# Antibody variants against a HEPN domain-containing protein

The target is a HEPN domain-containing protein from Thermoproteaceae.

Target sequence: MAHRWYSRAGRFRALASEFLRRGFYPEACFFAQQSAEFYLKGKLIEVTGARLYTHSILQLLTVLYQTLGRELSEELVRCAKYLTEQYIGSRYPDARMLEYDKDDAEQCIKCMEMIFTNVF

Starting Fv, with heavy (HC) and light (LC) chains each numbered sequentially: VH: EVQLVESGGGLVQPGGSLKLSCAASGFTDDNHADNWVRQAPGKGLEWVARILDKENEYDTYYADSVKDRFTISRDDSKNTAYLQMNNLKTEDTAVYYCARLEIEDGIVVLYWGQGTLVTVSS VL: QTVVTQEPSLTVSPGGTVTLTCGSSTGAVGGKLAINWVQQKPGQAPRGLIGSTSGRLSGTPARFSGSLLGGKAALTLSGVQPEDEAEYYCLLITAGSMVFGGGTKLTVL

Co-folded model of the target and the binder:
């Protein structure tokens, strides 16, 4: 069952990377956030058998690591906070004072990859 | 106040069937997983089956000892889970508990019903 | 396949301290595996006690604490009371399975 969450996470991961390459920076960040969300939800199901209703990458990561009794690195926490903000900020054109640029999208992809690489 | 109440247990002959119900009250959402757990007389706890929530397409899982004989289901409109037990064997004799797993305040929480007795004997 | 192992029985005096352990055959607890604890008193339904390794559920006395100890889960009771005499099960939950340990019968005398 968790594989269905991982399959969607992988698809969103590929879309995020493609949007970065094509210059669609808000979309790159949105799909980076969605990819991390689905990946962590899959992990949480694998460890608890239950789901947490949230879009917060930070909340998902915190609950997962607390459940396992594991310590979170400061870098993972910073990435989770950053990605959490992209759910609103990238969906609504006026949700941020500054428009998304390439550096924003690269940071979104970097944080997404950090989640995939460091969370098992 | 949350509560789980099992019903439908009783005496049945080997090869017979029973359907158990687990009625829930006081819970506020449907994003939980429902489980059946049994305890044979004088024995420990044994997991029987699980059904996931709607977002996980109500996927089901079974212990090998009951696979193909038992079917778990749920009806979210009634906040009730069910266990259809077919081709019952004497080793299925146990108290059957429903158990609901949720995450509350970042912690896995287990809620248990009072149990219902199923006796399979000739 | 997966086997969850607990001490079959332990004895402790009132006011004493005891630690129950819980190990898994498929890997270290705290890696990709988490343990929850359930209490069952004689003639009663099980009750959730500790979730997510160390989280006390509502109604769980502060004398119960959950932790990790050398790749196993540990349940420590400090200042044991006579009413703590019960069977304690640890529980491994995965996406498609739930595995109970054999249970530890705690005797308080």
């Amino acid at each position: 069952m968790a594989h269905r969450w991982y399959s969607r996470a992988g698809r969103f991961r590929a879309l995020a990377s493609e949007f970065l390459r094509r210059g669609f920076y808000p979309e790159a960040c949105f799909f980076a956030q969605q990819s991390a969300e689905f990946y962590l939800k899959g992990k949480l199901i694998e460890v608890t058998g239950a789901r947490l209703y949230t879009h917060s990458i930070l909340q998902l990561l915190t609950v997962l690591y607390q459940t396992l009794g594991r310590e979170l690195s400061e870098e993972l926490v910073r990435c989770a906070k950053y990605l959490t903000e992209q759910y609103i900020g990238s969906r609504y054109p006026d949700a941020r004072m500054l428009e998304y640029d390439k550096d924003d999208a690269e940071q979104c992809i970097k944080c997404m990859e950090m989640i995939f690489t460091n969370v098992f | 106040e949350v509560q789980l109440v099992e019903s439908g247990g009783g005496l049945v002959q080997p090869g017979g069937s029973l359907k158990l119900s687990c009625a829930a009250s006081g819970f506020t959402d449907d994003n939980h997983a429902d489980n059946w757990v049994r305890q044979a007389p004088g024995k420990g706890l044994e997991w029987v089956a699980r059904i996931l929530d709607k977002e996980n397409e109500y996927d089901t899982y079974y212990a090998d000892s009951v696979k193909d004989r038992f079917t778990i289901s749920r009806d979210d409109s009634k906040n009730t889970a069910y266990l259809q037990m077919n081709n019952l064997k004497t080793e299925d004799t146990a108290v059957y508990y429903c158990a609901r797993l949720e995450i509350e305040d970042g912690i896995v929480v287990l809620y248990w019903g009072q149990g219902t007795l199923v006796t399979v004997s000739s | 396949q997966t086997v969850v192992t607990q001490e079959p029985s332990l004895t402790v005096s009132p006011g004493g301290t005891v630690t129950l352990t819980c190990g898994s055959s498929t890997g270290a607890v705290g890696g990709k595996l988490a343990i929850n604890w359930v209490q069952q008193k004689p003639g009663q339904a099980p009750r959730g006690l500790i979730g997510s390794t160390s989280g006390r559920l509502s109604g769980t006395p502060a004398r119960f604490s959950g932790s990790l100890l050398g790749g196993k889960a540990a349940l420590t009771l400090s200042g044991v009371q006579p009413e703590d005499e019960a069977e304690y099960y640890c529980l491994l939950i995965t996406a498609g399975s739930m595995v109970f340990g054999g249970g530890t019968k705690l005797t308080v005398l």

All structures and outcomes here come from prediction, not measurement.

## Design 1

Problem: How does HC R50->Y/HC E57->Q/LC S52->A compare with the starting baseline?

Solution: It underperforms greatly in silico. No reliable pose emerges, so the new contacts are unknown. The replacements remove the charge pairing HC E57 with target R4 and the LC S52 hydroxyl that bonds to target T67, while HC R50 only grazes target G49. Any of them may matter.

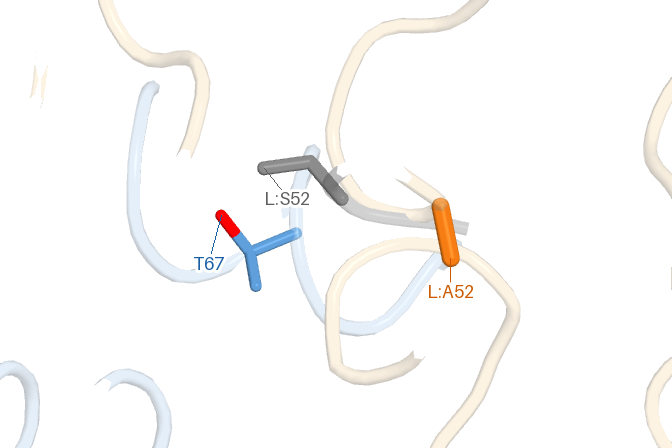
LC S52->A overlaid on the baseline pose near target T67, with the old side chain gray, the new orange and the target blue. Each close-up shows one of several predicted models, with close polar atoms joined by dashes; a bond that most other predictions lack is treated as absent in the text.

## Design 2

Problem: What does HC D59->W do in CDR-H2?

Solution: It probably underperforms in silico. Tryptophan still rests against target M1 but cannot keep aspartate's salt bridge to target R4. Its bulk may suit this spot poorly, so the lost charge need not be the cause.

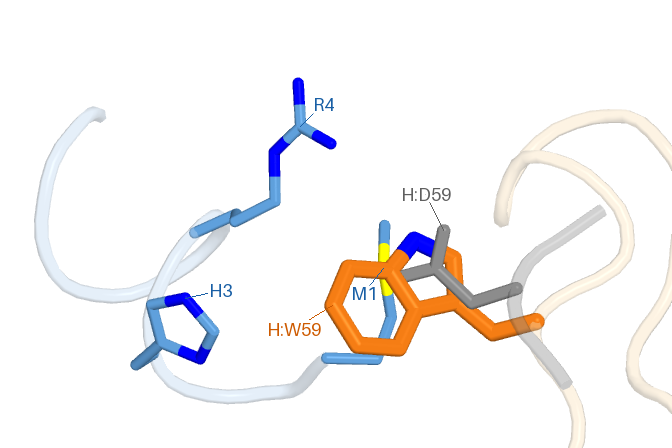
HC D59->W beside target M1, H3 and R4.

## Design 3

Problem: How does HC E55->W/HC D105->N/LC T53->I fare?

Solution: It outperforms in silico and becomes the baseline. HC W55 gives up a salt bridge but stays against target R51, plausibly because aromatic rings pair well with arginine. LC I53 trades a hydrogen bond to the target T67 backbone for nonpolar contact with target L68. HC 105 has no steady contact either way, while HC N31 gains bonds to the target R51 backbone. No single replacement can be credited.

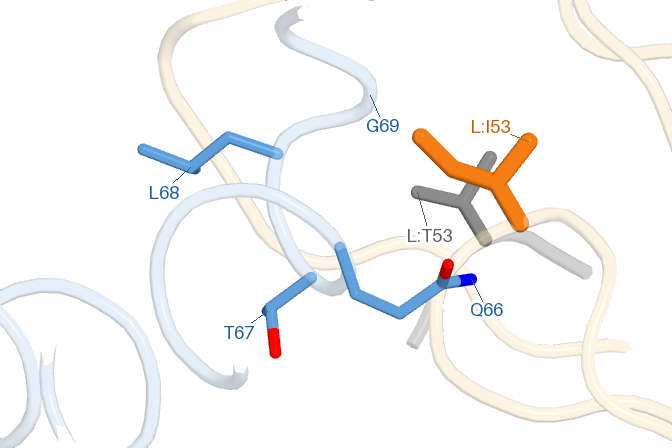
LC T53->I beside target T67 and L68.

## Design 4

Problem: What follows from LC L33->Y in CDR-L1?

Solution: Tyrosine outperforms leucine in silico and is carried forward. Both only brush target T67 and L68, and hydrogen bonds from LC S52 and S54 to the target's Q66–T67 stretch disappear. The contacts do not explain the gain.

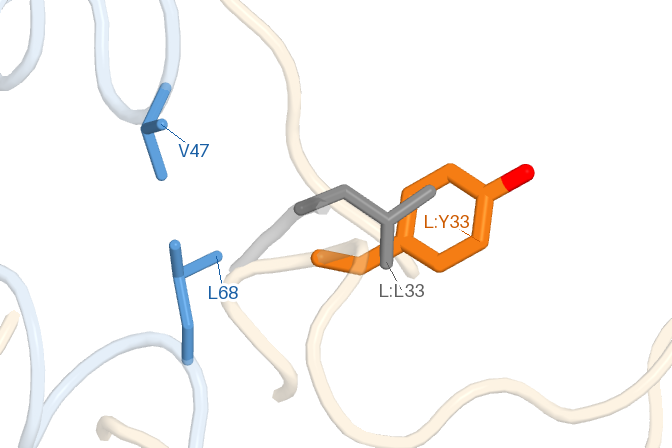
LC L33->Y near target V47 and L68.

## Design 5

Problem: Where does HC N31->L/HC R50->K/HC I103->V/LC Y33->R rank?

Solution: In silico, it underperforms by a wide margin. HC L31 touches target R51 and Y53 but lacks asparagine's bonds to the R51 backbone, and HC D53 loses its salt bridge to that arginine. The shorter HC V103 retains target L52 but no longer reaches L44 or A50. HC 50 and LC 33 remain peripheral, so the other losses seem likelier causes.

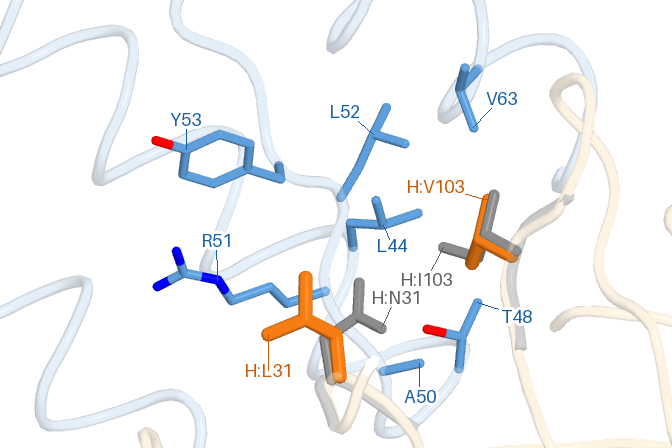
HC I103->V/HC N31->L among target L44, A50, R51, L52 and Y53.

## Design 6

Problem: What happens with HC D59->G/LC A34->G/LC I53->V?

Solution: The design heavily underperforms in silico. HC G59 forfeits the salt bridge to target R4, and LC V53 meets target G69 instead of L68. LC 34 keeps its glancing contacts. Reduced nonpolar contact and glycine's flexibility may both contribute.

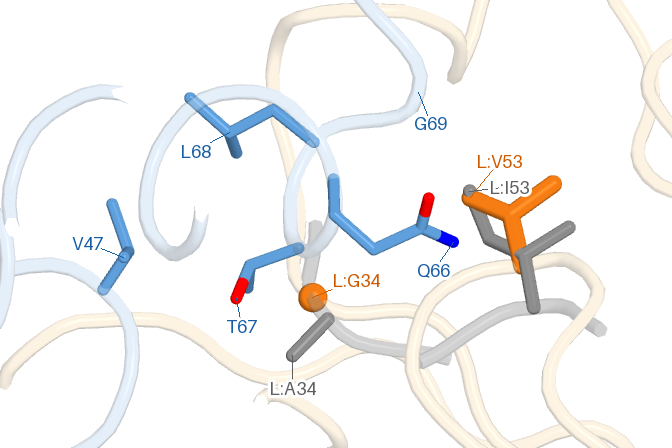
LC I53->V/LC A34->G near target V47, T67, L68 and G69.

## Design 7

Problem: How does HC D29->S/HC N31->D/HC W55->Y/LC A95->G compare?

Solution: It outperforms in silico, making it the new baseline. HC D31 keeps the main-chain bond to target R51 and brings a potentially helpful negative charge, while HC Y55 preserves the aromatic contact there. LC G95 sheds packing against target M1 and E46 but retains its backbone bond to E46. HC 29 stays out of steady contact, and HC R50 now bonds to the target T48 backbone. Individual contributions remain unresolved.

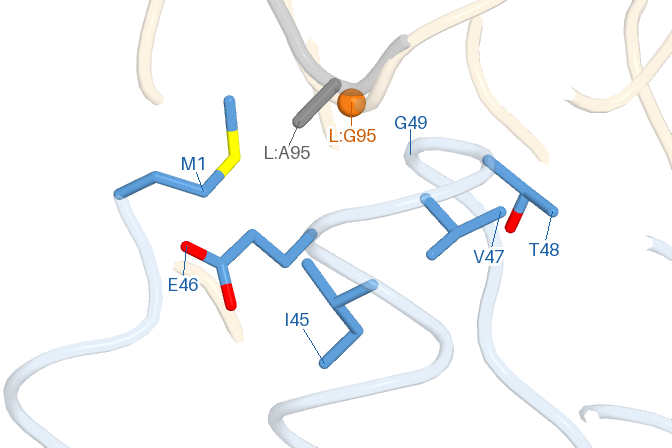
LC A95->G beside target M1, I45 and E46.

## Design 8

Problem: What is the effect of HC L101->N/LC G30->I/LC A34->D?

Solution: This combination underperforms sharply in silico. HC N101 exchanges leucine's packing against target T48 for a bond to its backbone. LC D34 presses against target T67, which alanine only skims, and LC I30 stays marginal. Stripping water from the new polar groups may cost more than their contacts return.

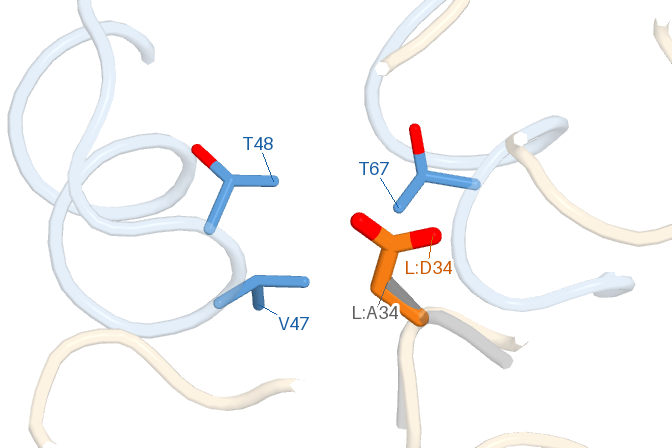
LC A34->D near target V47, T48 and T67.

## Design 9

Problem: How does LC G31->L/LC K32->F/LC G95->V perform?

Solution: It underperforms in silico. LC L31 adds contact with target R70, and LC V95 with target I45, E46 and G49, both keeping their backbone bonds. LC F32 hardly engages, and HC Y61 leaves target M1. The added contacts do not explain the decline; perhaps these loops prefer glycine's backbone freedom.

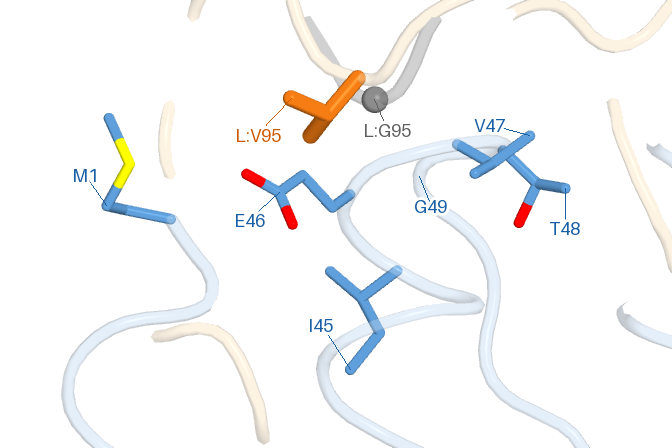
LC G95->V beside target I45, E46 and G49.

## Design 10

Problem: What comes of HC L52->W/HC D59->R/HC V108->S?

Solution: The result underperforms severely in silico. Without a dependable pose, only the old contacts offer clues. Tryptophan may crowd the place where HC L52 meets target G49, arginine may repel target R4, and serine gives up the nonpolar surface that HC V108 offers target T48.

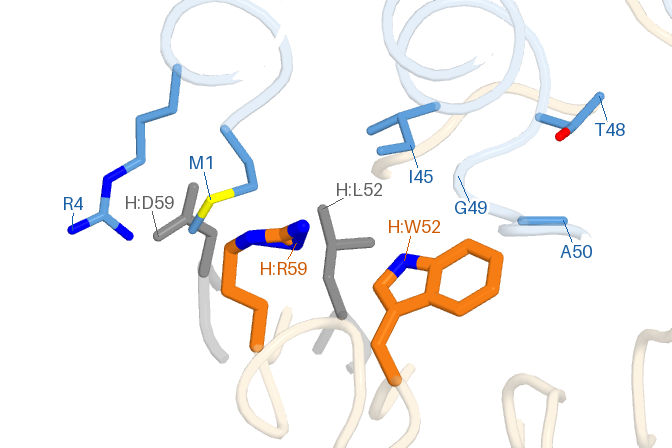
HC L52->W/HC D59->R with target M1, R4 and G49.

## Design 11

Problem: Where does HC L101->W/LC G30->A/LC S52->G stand?

Solution: It underperforms the baseline greatly in silico. HC W101 bonds to the target T48 backbone in place of leucine's packing, while both LC positions remain peripheral. HC D31 and D53 lose contacts with target R51, suggesting that the large ring displaces neighboring loops.

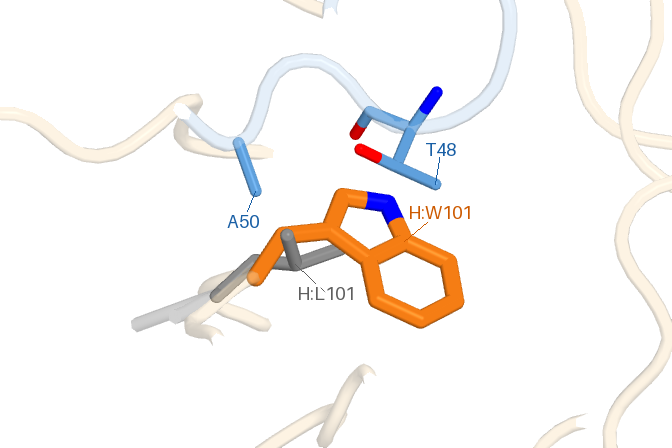
HC L101->W beside target T48 and A50.

## Design 12

Problem: How does HC D53->N/HC Y55->G/HC E57->Y/LC Y33->L fare?

Solution: By a large margin, it underperforms in silico. Target R51 loses the HC D53 salt bridge and the HC Y55 ring, although it gains a bridge to HC D31. HC Y57 touches target R4 without glutamate's charge pairing. These losses plausibly add to the cost of reversing design 4's replacement.

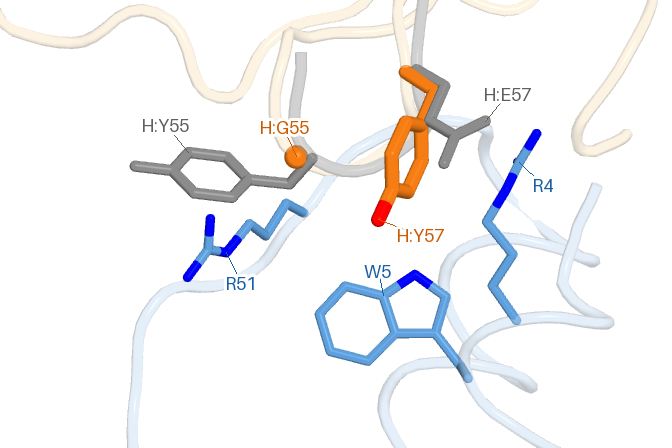
HC Y55->G/HC E57->Y near target R4, W5 and R51.

## Design 13

Problem: What does HC A33->L do in CDR-H1?

Solution: It roughly ties in silico, and the baseline stays. Leucine settles against target G49 and A50, where alanine only grazes G49. HC D31 swaps its backbone bond to target R51 for a salt bridge, and HC D53 and L101 lose packing. Gains and losses may cancel.

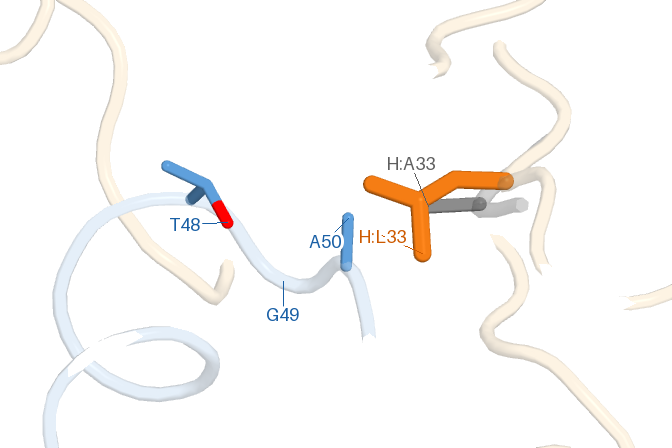
HC A33->L beside target T48, G49 and A50.

## Design 14

Problem: How does LC A34->S compare?

Solution: The two designs are about level in silico, so alanine remains. Either side chain lightly touches target V47, T67 and L68, suggesting room for a small hydroxyl but no reward for it.

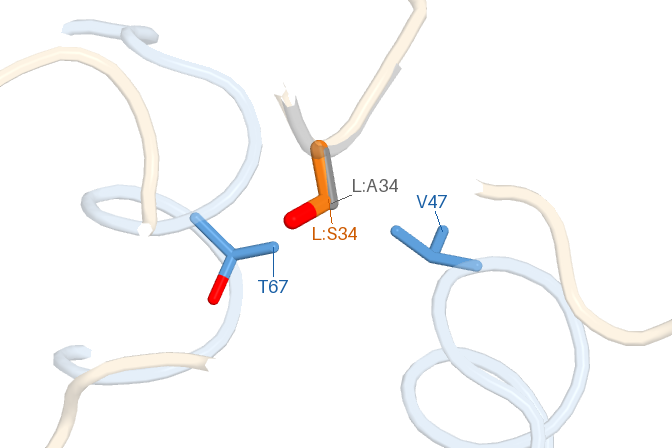
LC A34->S near target V47 and T67.

## Design 15

Problem: What follows from LC G31->L/LC Y33->V/LC T94->I?

Solution: This set underperforms in silico. LC L31 again adds contact with target R70, and LC V33, like tyrosine, skims target T67 and L68. LC I94 loses threonine's light contacts, and neighboring LC G95 loses its backbone bond to target E46. That bond or the missing tyrosine may matter, as may the loss of glycine at LC 31.

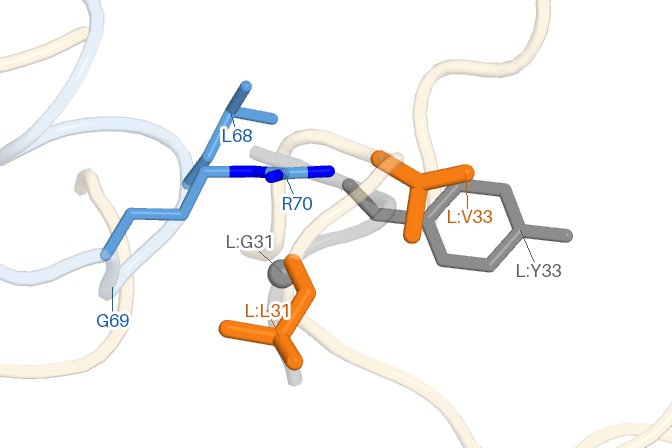
LC G31->L/LC Y33->V near target L68, G69 and R70.

## Design 16

Problem: Where does HC I103->F/LC T94->L/LC G96->M rank?

Solution: It about matches the baseline in silico and is not kept. HC F103 retains target L44 and A50 and also reaches T48, R51, L52 and V63. LC M96 meets target M1 more closely, LC L94 stays marginal, and HC V108 loses target T48. Broader contact apparently need not mean a better fit.

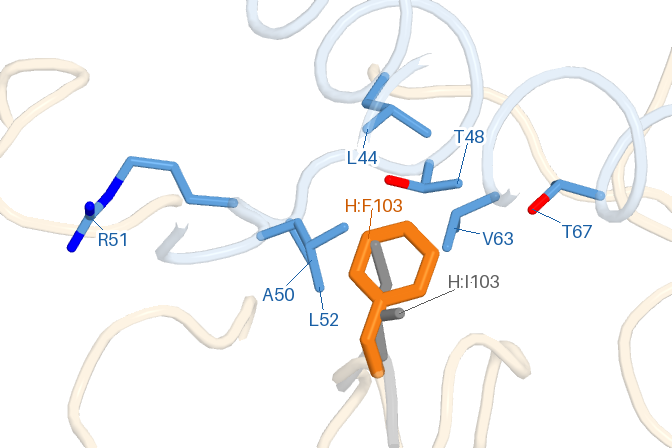
HC I103->F among target L44, T48, A50, L52 and V63.

## Design 17

Problem: What is the effect of HC D59->S?

Solution: Performance is essentially unchanged in silico, and aspartate stays. Serine loses the salt bridge to target R4 and makes no steady contact. That bridge therefore seems dispensable, perhaps because HC E57 pairs with the same arginine. This points toward bulk as the likely difficulty in design 2.

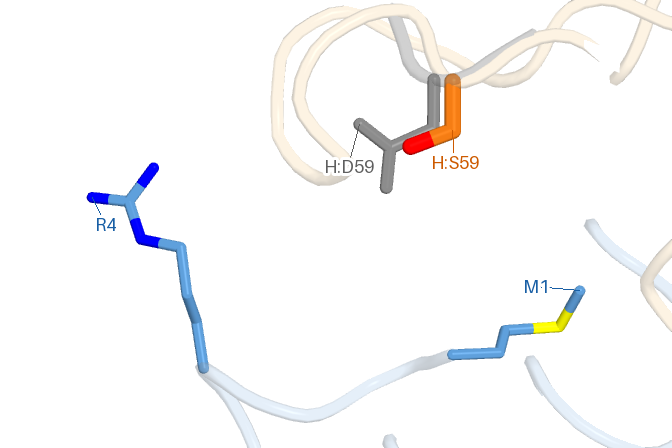
HC D59->S near target M1 and R4.

## What the predictions favor

Design 7 is the best overall and far outperforms the start in silico, with a confidently predicted interface. It carries HC D29->S/N31->D/E55->Y/D105->N and LC L33->Y/T53->I/A95->G.

Final sequence: VH: EVQLVESGGGLVQPGGSLKLSCAASGFTSDDHADNWVRQAPGKGLEWVARILDKYNEYDTYYADSVKDRFTISRDDSKNTAYLQMNNLKTEDTAVYYCARLEIENGIVVLYWGQGTLVTVSS VL: QTVVTQEPSLTVSPGGTVTLTCGSSTGAVGGKYAINWVQQKPGQAPRGLIGSISGRLSGTPARFSGSLLGGKAALTLSGVQPEDEAEYYCLLITGGSMVFGGGTKLTVL

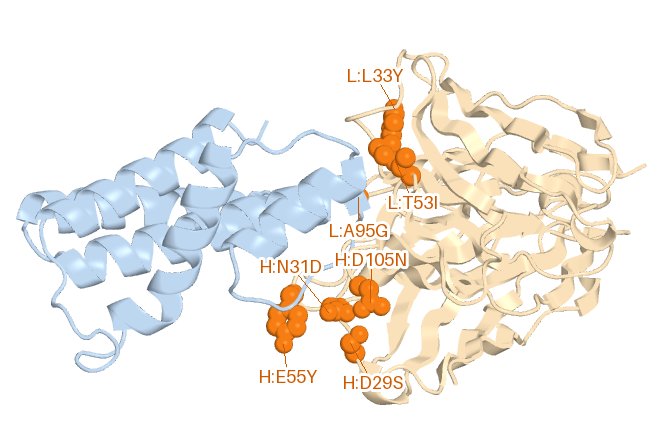
The final complex, with the target pale blue, the binder pale orange and side chains that differ from the start as orange spheres.

The predictions favor surrounding target R51 with a backbone bond from HC 31, an acid at HC 53 and an aromatic ring at HC 55. An acid at HC 57 pairs with target R4, while HC 59 accepts aspartate or serine.

Around target L44 and T48–A50, they favor medium nonpolar side chains at HC 52, 101, 103 and 108, with phenylalanine apparently tolerated at HC 103. On the light chain, they favor LC I53 against target L68, tyrosine at LC 33, and alanine or serine at LC 34. Glycines at LC 31 and 95 supply backbone bonds to target L68 and E46, respectively.

Disfavored designs strip partners from target R51, put polar or very bulky groups against target T48, add charge at LC 34, or put large side chains in place of those glycines. Most of these replacements come in combination, so each individual warning is an inference.